Engineer: The target is the NTP pyrophosphohydrolase MazG putative catalytic core domain-containing protein from Rothia.

Target sequence: MLKNDDYVYDMRDDDYYPPHLVQKVADELRKFDELLEAGERDPQKIQARADEVTKNINTLADEFDEEDSEIETVARESIAETFYLILKEYGLEEDFDIEELIAERDW

Starting nanobody, numbered sequentially along the chain: DVQLVESGGGLVQAGGSLRLSCAASGFTFSDYHMYWGRQAPGKGREWVSDIRYINGRTYYASSVKGRFTISRDNAKNTLYLQMNNLKPEDTALYYCVKERMSSSFKITKVWGQGTQVTVSS

Predicted starting complex, target first:
């Protein structure tokens, strides 16, 4: 699994983003990493977990807005990068298209 | 014309060390993520270590953690892999790879030709 600081590192490194909200995004992404660490390899179940994580991140966008922040280009790319890095760790990066994996995003 | 030229491979005894280099040209080196992959005889490609251009963070396959160190020198357009405590199972053709994720989340990759590392017992 990735280290805690590796989930959305570019958001953590940028003081534009409230740290507690960044941690909530990281906690959602860790749920995806945990599924794969547990050995799940069914593409449909992997996609379903990615949808769940993505939808939960969608709901966090309102919390960012309330704190004068936003899930925008840097955050969007950091989240997608994190999904890609997770997939690489388990050798799955060629089995999923990131755009399709996170298609439920509204950010 | 993008070029990635690996060097520094060779024959080494188990427990030994090697330093691989990848000289890059034909693109803005500092704008790309770089990684090392390897391919053992009769096996598929395996990701080994990754260094990200934005934040400089490094990532390692579990089989090489604590033994291998990836680094880059953007001024020299060069990627490095320091390999310590080498084992016979590290025997492979080692490739450097440039990659980037686009704003539409597409991954583009270019591969080098590779440098052979052979670890004798």

Analyst: Every structure and binding effect we discuss is computed, not measured.

Engineer: The first candidate is K109->S, in the binder's CDR3. The lysine forms a salt bridge with the target's E94. What happens?

Analyst: Predicted affinity falls, so the starting design remains the incumbent. No reliable pose emerges, but serine is short and neutral, and losing the charge pair is a plausible cause.

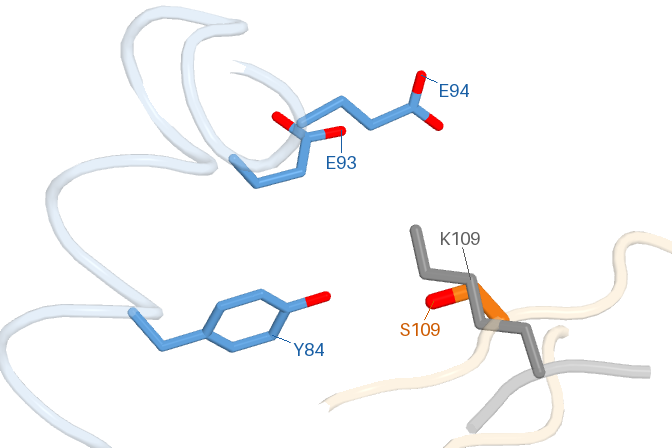
K109->S near target Y84, E93 and E94, with the old side chain gray, the new one orange and target residues blue. Dashes in these pictures mark polar contacts in a single prediction; some don't hold up in repeat predictions, and the text doesn't count them.

Engineer: In CDR2, N55 hydrogen-bonds to target D10. What about N55->R?

Analyst: Predicted affinity is about level, and the edit is not kept. Arginine lies against target Y9 and D13 and forms salt bridges with D10 and D13. The cost of ordering and desolvating a long side chain may cancel their benefit.

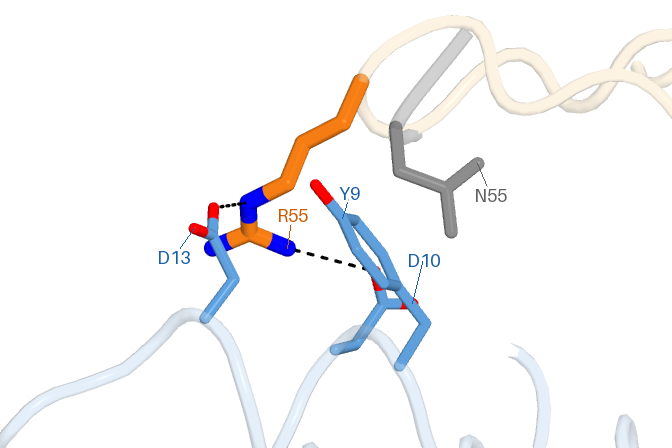
N55->R beside target Y9, D10 and D13.

Engineer: E99 in CDR3 rests against target Y84, hydrogen-bonds to it, and pairs with target K88. How does E99->D fare?

Analyst: It is predicted to bind more weakly and is dropped. Its placement is uncertain. Aspartate keeps the charge but is one carbon shorter, so it may struggle to reach both partners.

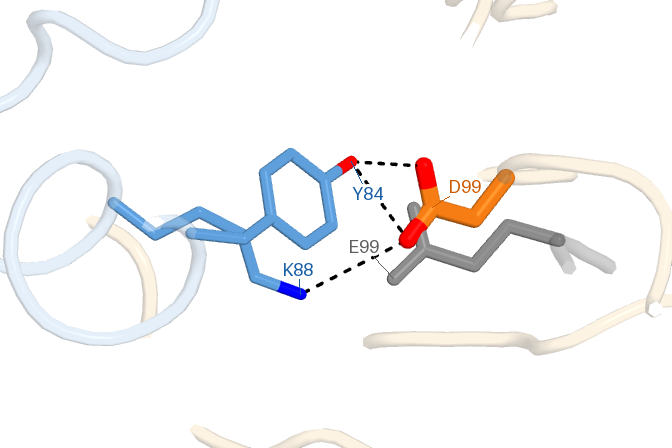
E99->D with target Y84 and K88.

Engineer: The binder's I107 also leans on target Y84. And I107->M?

Analyst: The predicted effect is negative, so isoleucine stays. There is no trustworthy structure to inspect, though flexible methionine may support the ring less well than a stiff, branched side chain.

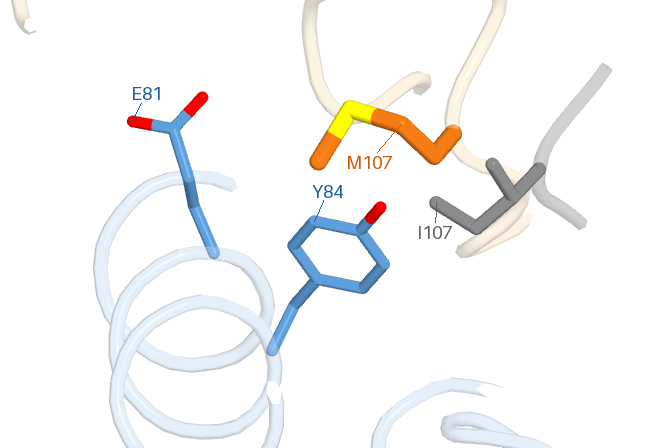
I107->M near target E81 and Y84.

Engineer: Next is R52->L/E99->S/S103->E. R52 in CDR2 touches target L85, E99 holds target Y84 and K88, and S103 in CDR3 grazes target R76 and E77.

Analyst: That candidate is far inferior by the score and is set aside, with no dependable pose. Losing the glutamate is a reasonable suspect, given the aspartate result, but the three edits cannot be separated.

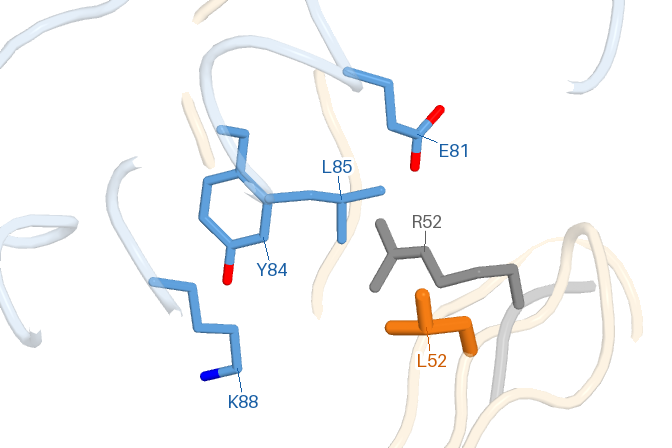
R52->L with target E81, Y84, L85 and K88.

Engineer: M101 in CDR3 nestles among target A80, E81, Y84 and I98. What does M101->L do?

Analyst: It is predicted to destabilize the complex, and methionine is retained. The geometry is unresolved. Both residues are hydrophobic, so perhaps the forked leucine fits less well between these helical residues.

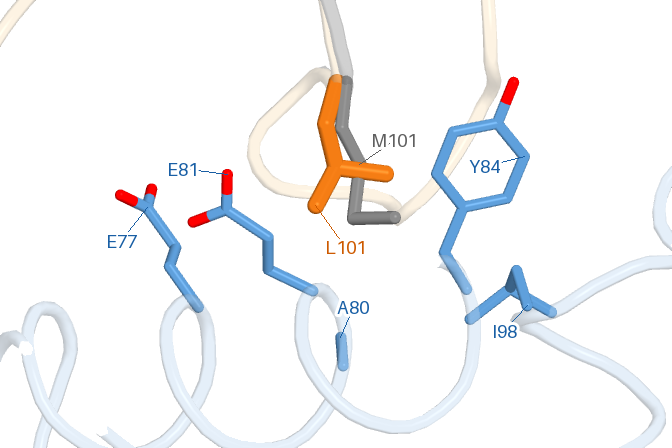
M101->L among target E77, A80, E81, Y84 and I98.

Engineer: Y59 in CDR2 lies against target L2, D6 and L85. How about Y59->P?

Analyst: The predicted effect is roughly neutral, and the incumbent stands. Proline touches target D6, Y9 and L85, while binder H33 loses its hydrogen bond to target E81 and binder R57 its salt bridge to D6. An aromatic ring seems dispensable here.

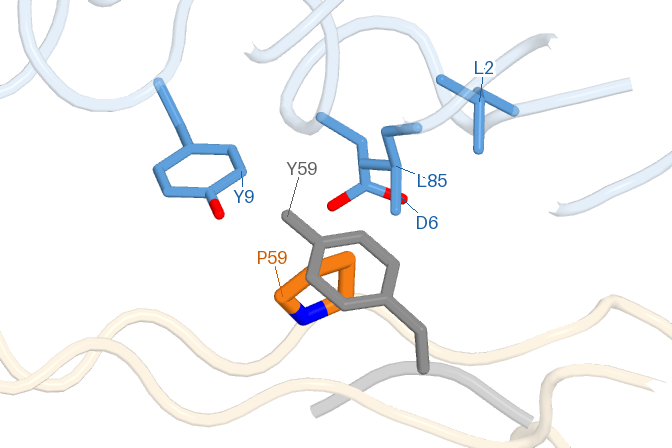
Y59->P with target L2, D6, Y9 and L85.

Engineer: That R57 packs against target Y9 as well as pairing with D6. What comes of R57->H?

Analyst: Predicted affinity rises, and this becomes the incumbent. Histidine contacts target K3 and D6 and hydrogen-bonds to D6. Binder N55 also gains a hydrogen bond to D6, and binder Y59 one to the backbone of K3. The compact ring may let CDR2 settle better against the target's N-terminal end.

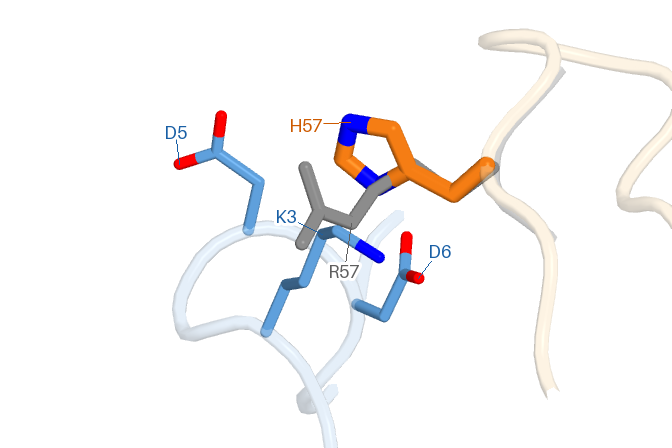
R57->H near target K3, D5 and D6, with the old binder laid onto the new pose.

Engineer: On that background, take I107->L, where isoleucine meets target Y84.

Analyst: It is inferior by the score and goes no further. Leucine still meets Y84, and binder S103 even gains packing and a backbone hydrogen bond with target E77, so the contacts don't explain it. Since methionine also loses, isoleucine's branching near the backbone may matter.

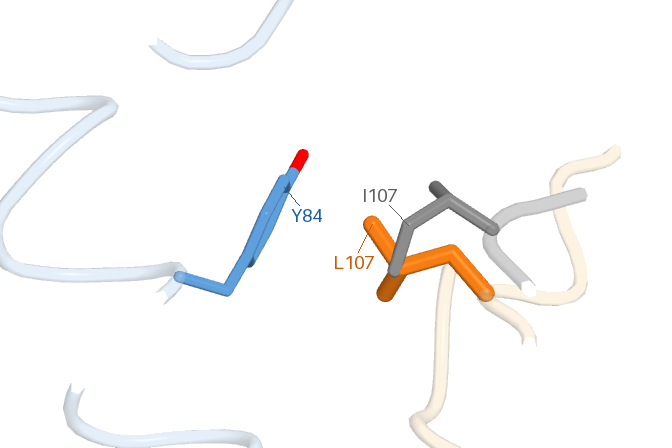
I107->L beside target Y84.

Engineer: Now H33->D/Y59->L/S102->D. H33 in CDR1 hydrogen-bonds to target E81. Y59 touches target L2 and D6, with hydrogen bonds to D6 and the K3 backbone. S102 in CDR3 has no steady partner.

Analyst: This is predicted to bind much more tightly, and all three edits carry forward. Leucine packs against target L2, D6 and L85. Binder R52 and H57 gain contact with target Y9, and binder K109 adds a salt bridge to target E93, although some CDR2 contacts go, including the N55 bond to target D6.

Better hydrophobic packing could contribute, but no edit can be credited alone. The new aspartates have no evident benefit in the contacts: D102 lacks a steady partner, and D33 sits near the like charge of target E81.

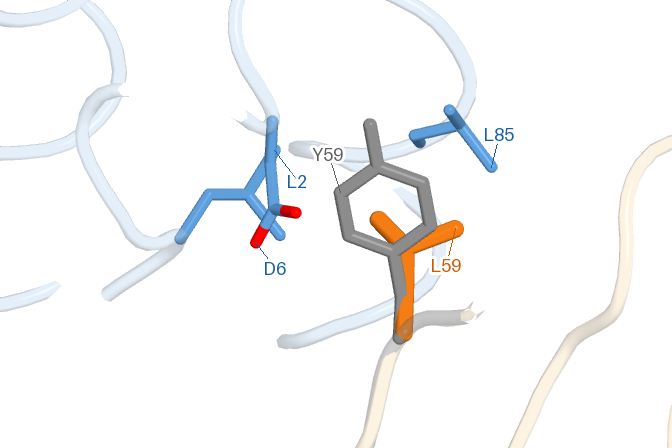
Y59->L with target L2, D6 and L85, the old binder overlaid on the new pose.

Engineer: What about D33->H/N55->R/K109->E? In the incumbent, D33 is near target E81, N55 hydrogen-bonds to target D13, and K109 bonds to target Y84 while bridging E93 and E94.

Analyst: Predicted affinity falls sharply, and none of these is kept. Histidine only brushes E81, and arginine pairs with D13. Glutamate keeps the Y84 hydrogen bond but loses both salt bridges. Putting an acid beside two target acids is a likely cost, consistent with K109->S, though it is not isolated here.

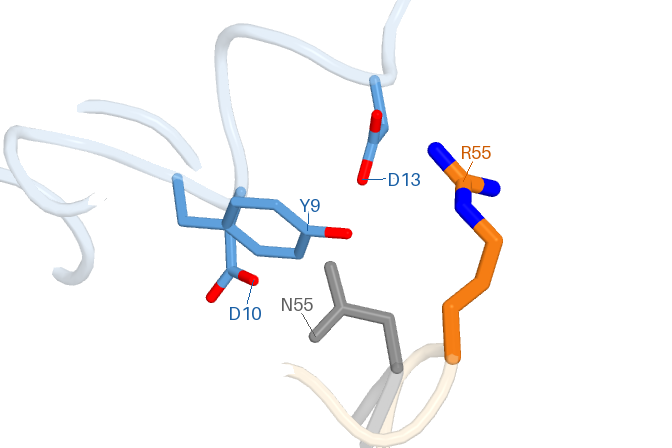
N55->R near target Y9, D10 and D13.

Engineer: M101 still sits among target A80, E81, Y84 and I98. How does M101->V compare?

Analyst: The predicted effect is strongly negative, so methionine stays. Valine reaches only Y84, and binder R52 loses its packing with target Y9 and L85. Together with the leucine result, this suggests the site favors a long, unbranched side chain.

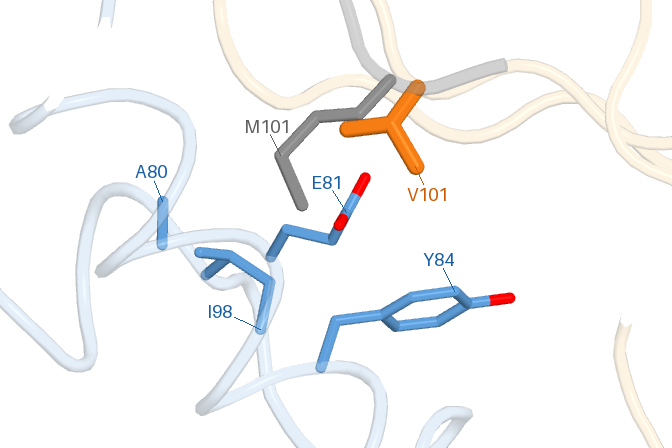
M101->V among target A80, E81, Y84 and I98.

Engineer: D50 in CDR2 makes a salt bridge with target K88. What follows from D50->Y?

Analyst: It is predicted to destabilize the complex greatly and is discarded. Tyrosine lies against target L85 and K88, while binder R52 comes off target Y9 and binder L59 off target D6. Packing against the lysine apparently cannot replace pairing with its charge, and the bulk may disturb neighbors.

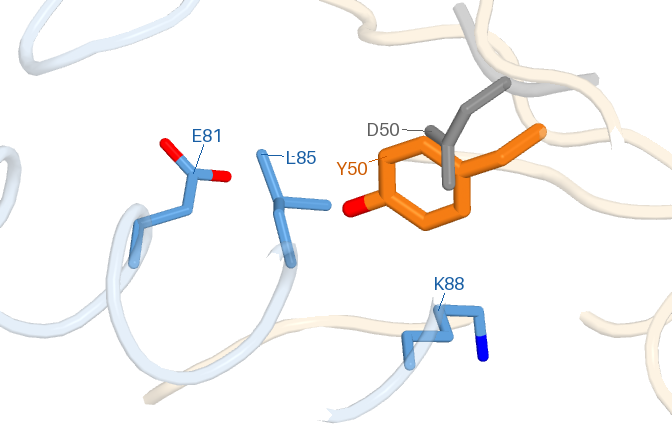
D50->Y with target E81, L85 and K88.

Engineer: Consider D50->Q/I54->N/E99->L. D50 and E99 both pair with target K88, E99 also holds target Y84, and I54 in CDR2 skims target D10.

Analyst: It is predicted to bind far more weakly, leaving the incumbent in place. Glutamine hydrogen-bonds to target E81 and K88, asparagine still skims D10, and leucine hardly reaches Y84. Binder R52 gains a salt bridge to D10 but leaves target L85. Removing both acids around K88 probably hurts, though each edit's share is unknown.

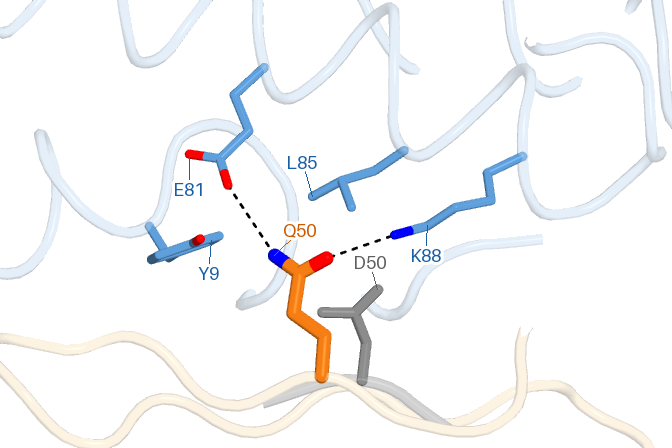
D50->Q with target Y9, E81, L85 and K88.

Engineer: And D33->I alone? The aspartate sits close to target E81, another acid.

Analyst: That is far inferior by the score, so aspartate remains. Isoleucine makes only glancing contact with E81, and binder R52 is no longer close to the like charge of target K88. Fewer apparent repulsions do not explain a loss. Perhaps the aspartate helps position nearby binder residues, but that is conjecture.

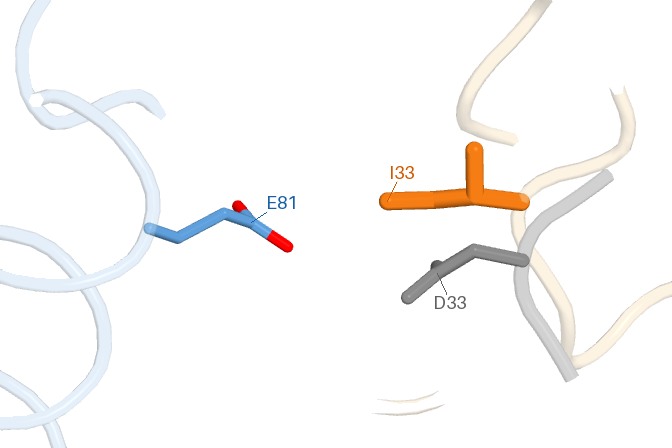
D33->I beside target E81.

Engineer: Next comes Y35->Q/H57->K/E99->W. Y35 in CDR1 rests on target K88, H57 bonds to target D6 and touches Y9, and E99 engages target Y84 and K88.

Analyst: Predicted affinity falls steeply, and the incumbent holds. Glutamine scarcely meets K88, lysine pairs with D6 and keeps Y9, and tryptophan covers target E81 and Y84 without the glutamate's polar bonds. New links from binder R52 to target D10 and binder S62 to target E89 do not compensate. A poorer grip on K88 is one plausible reading of the combined result.

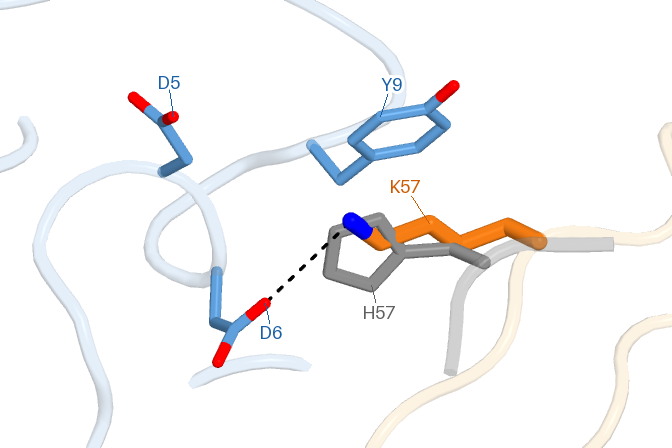
H57->K near target D5, D6 and Y9.

Engineer: Y53 in CDR2 has no consistent contact with the target. What does Y53->R give?

Analyst: It is superior by the score and becomes the incumbent. Arginine only grazes target E81, but binder I54 gains packing with target Y9 and D10, and binder F105 with target E77. Positive charge may suit this acidic surface, or the loops may seat differently.

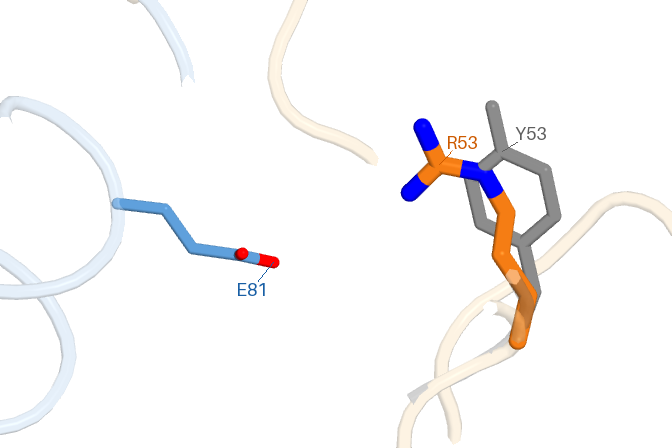
Y53->R beside target E81.

Engineer: Which candidate ranks highest overall?

Analyst: That one, carrying H33->D/Y53->R/R57->H/Y59->L/S102->D. It is far superior to the start by the score, and its interface is predicted with confidence.

Its sequence: DVQLVESGGGLVQAGGSLRLSCAASGFTFSDYDMYWGRQAPGKGREWVSDIRRINGHTLYASSVKGRFTISRDNAKNTLYLQMNNLKPEDTALYYCVKERMDSSFKITKVWGQGTQVTVSS

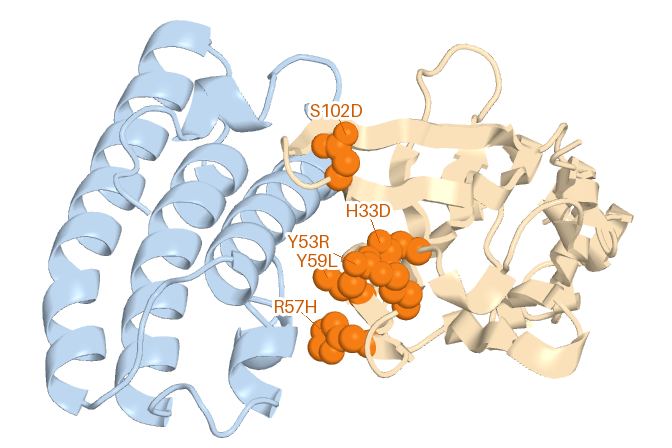
The whole final complex, with the target pale blue, the binder pale orange and side chains that differ from the start as orange spheres.

Engineer: So what does this target want from a binder?

Analyst: The predictions favor a firm hold on target Y84 and K88. Binder D50 and E99 supply acids for the lysine, with binder Y35 and W47 packed against it. Around the tyrosine, the preferred binder residues are glutamate at 99, methionine at 101 and isoleucine at 107, plus a lysine at 109 that also reaches target E93 and E94. Binder F105 lies across a broad patch including target R76, A80, I98 and I102, though no candidate tests it.

Toward the target's N-terminal end, the predictions favor histidine at binder position 57. Elsewhere in CDR2, arginine outranks tyrosine at 53. Leucine at 59 and aspartates at 33 and 102 are favored as a group, with aspartate well ahead of isoleucine at 33.

They argue against removing the acids around target K88, losing the positive charge at binder 109, or assuming that similar residues are interchangeable at binder 99, 101 and 107. An extra salt bridge need not raise predicted affinity, and removing an apparent charge clash can lower it.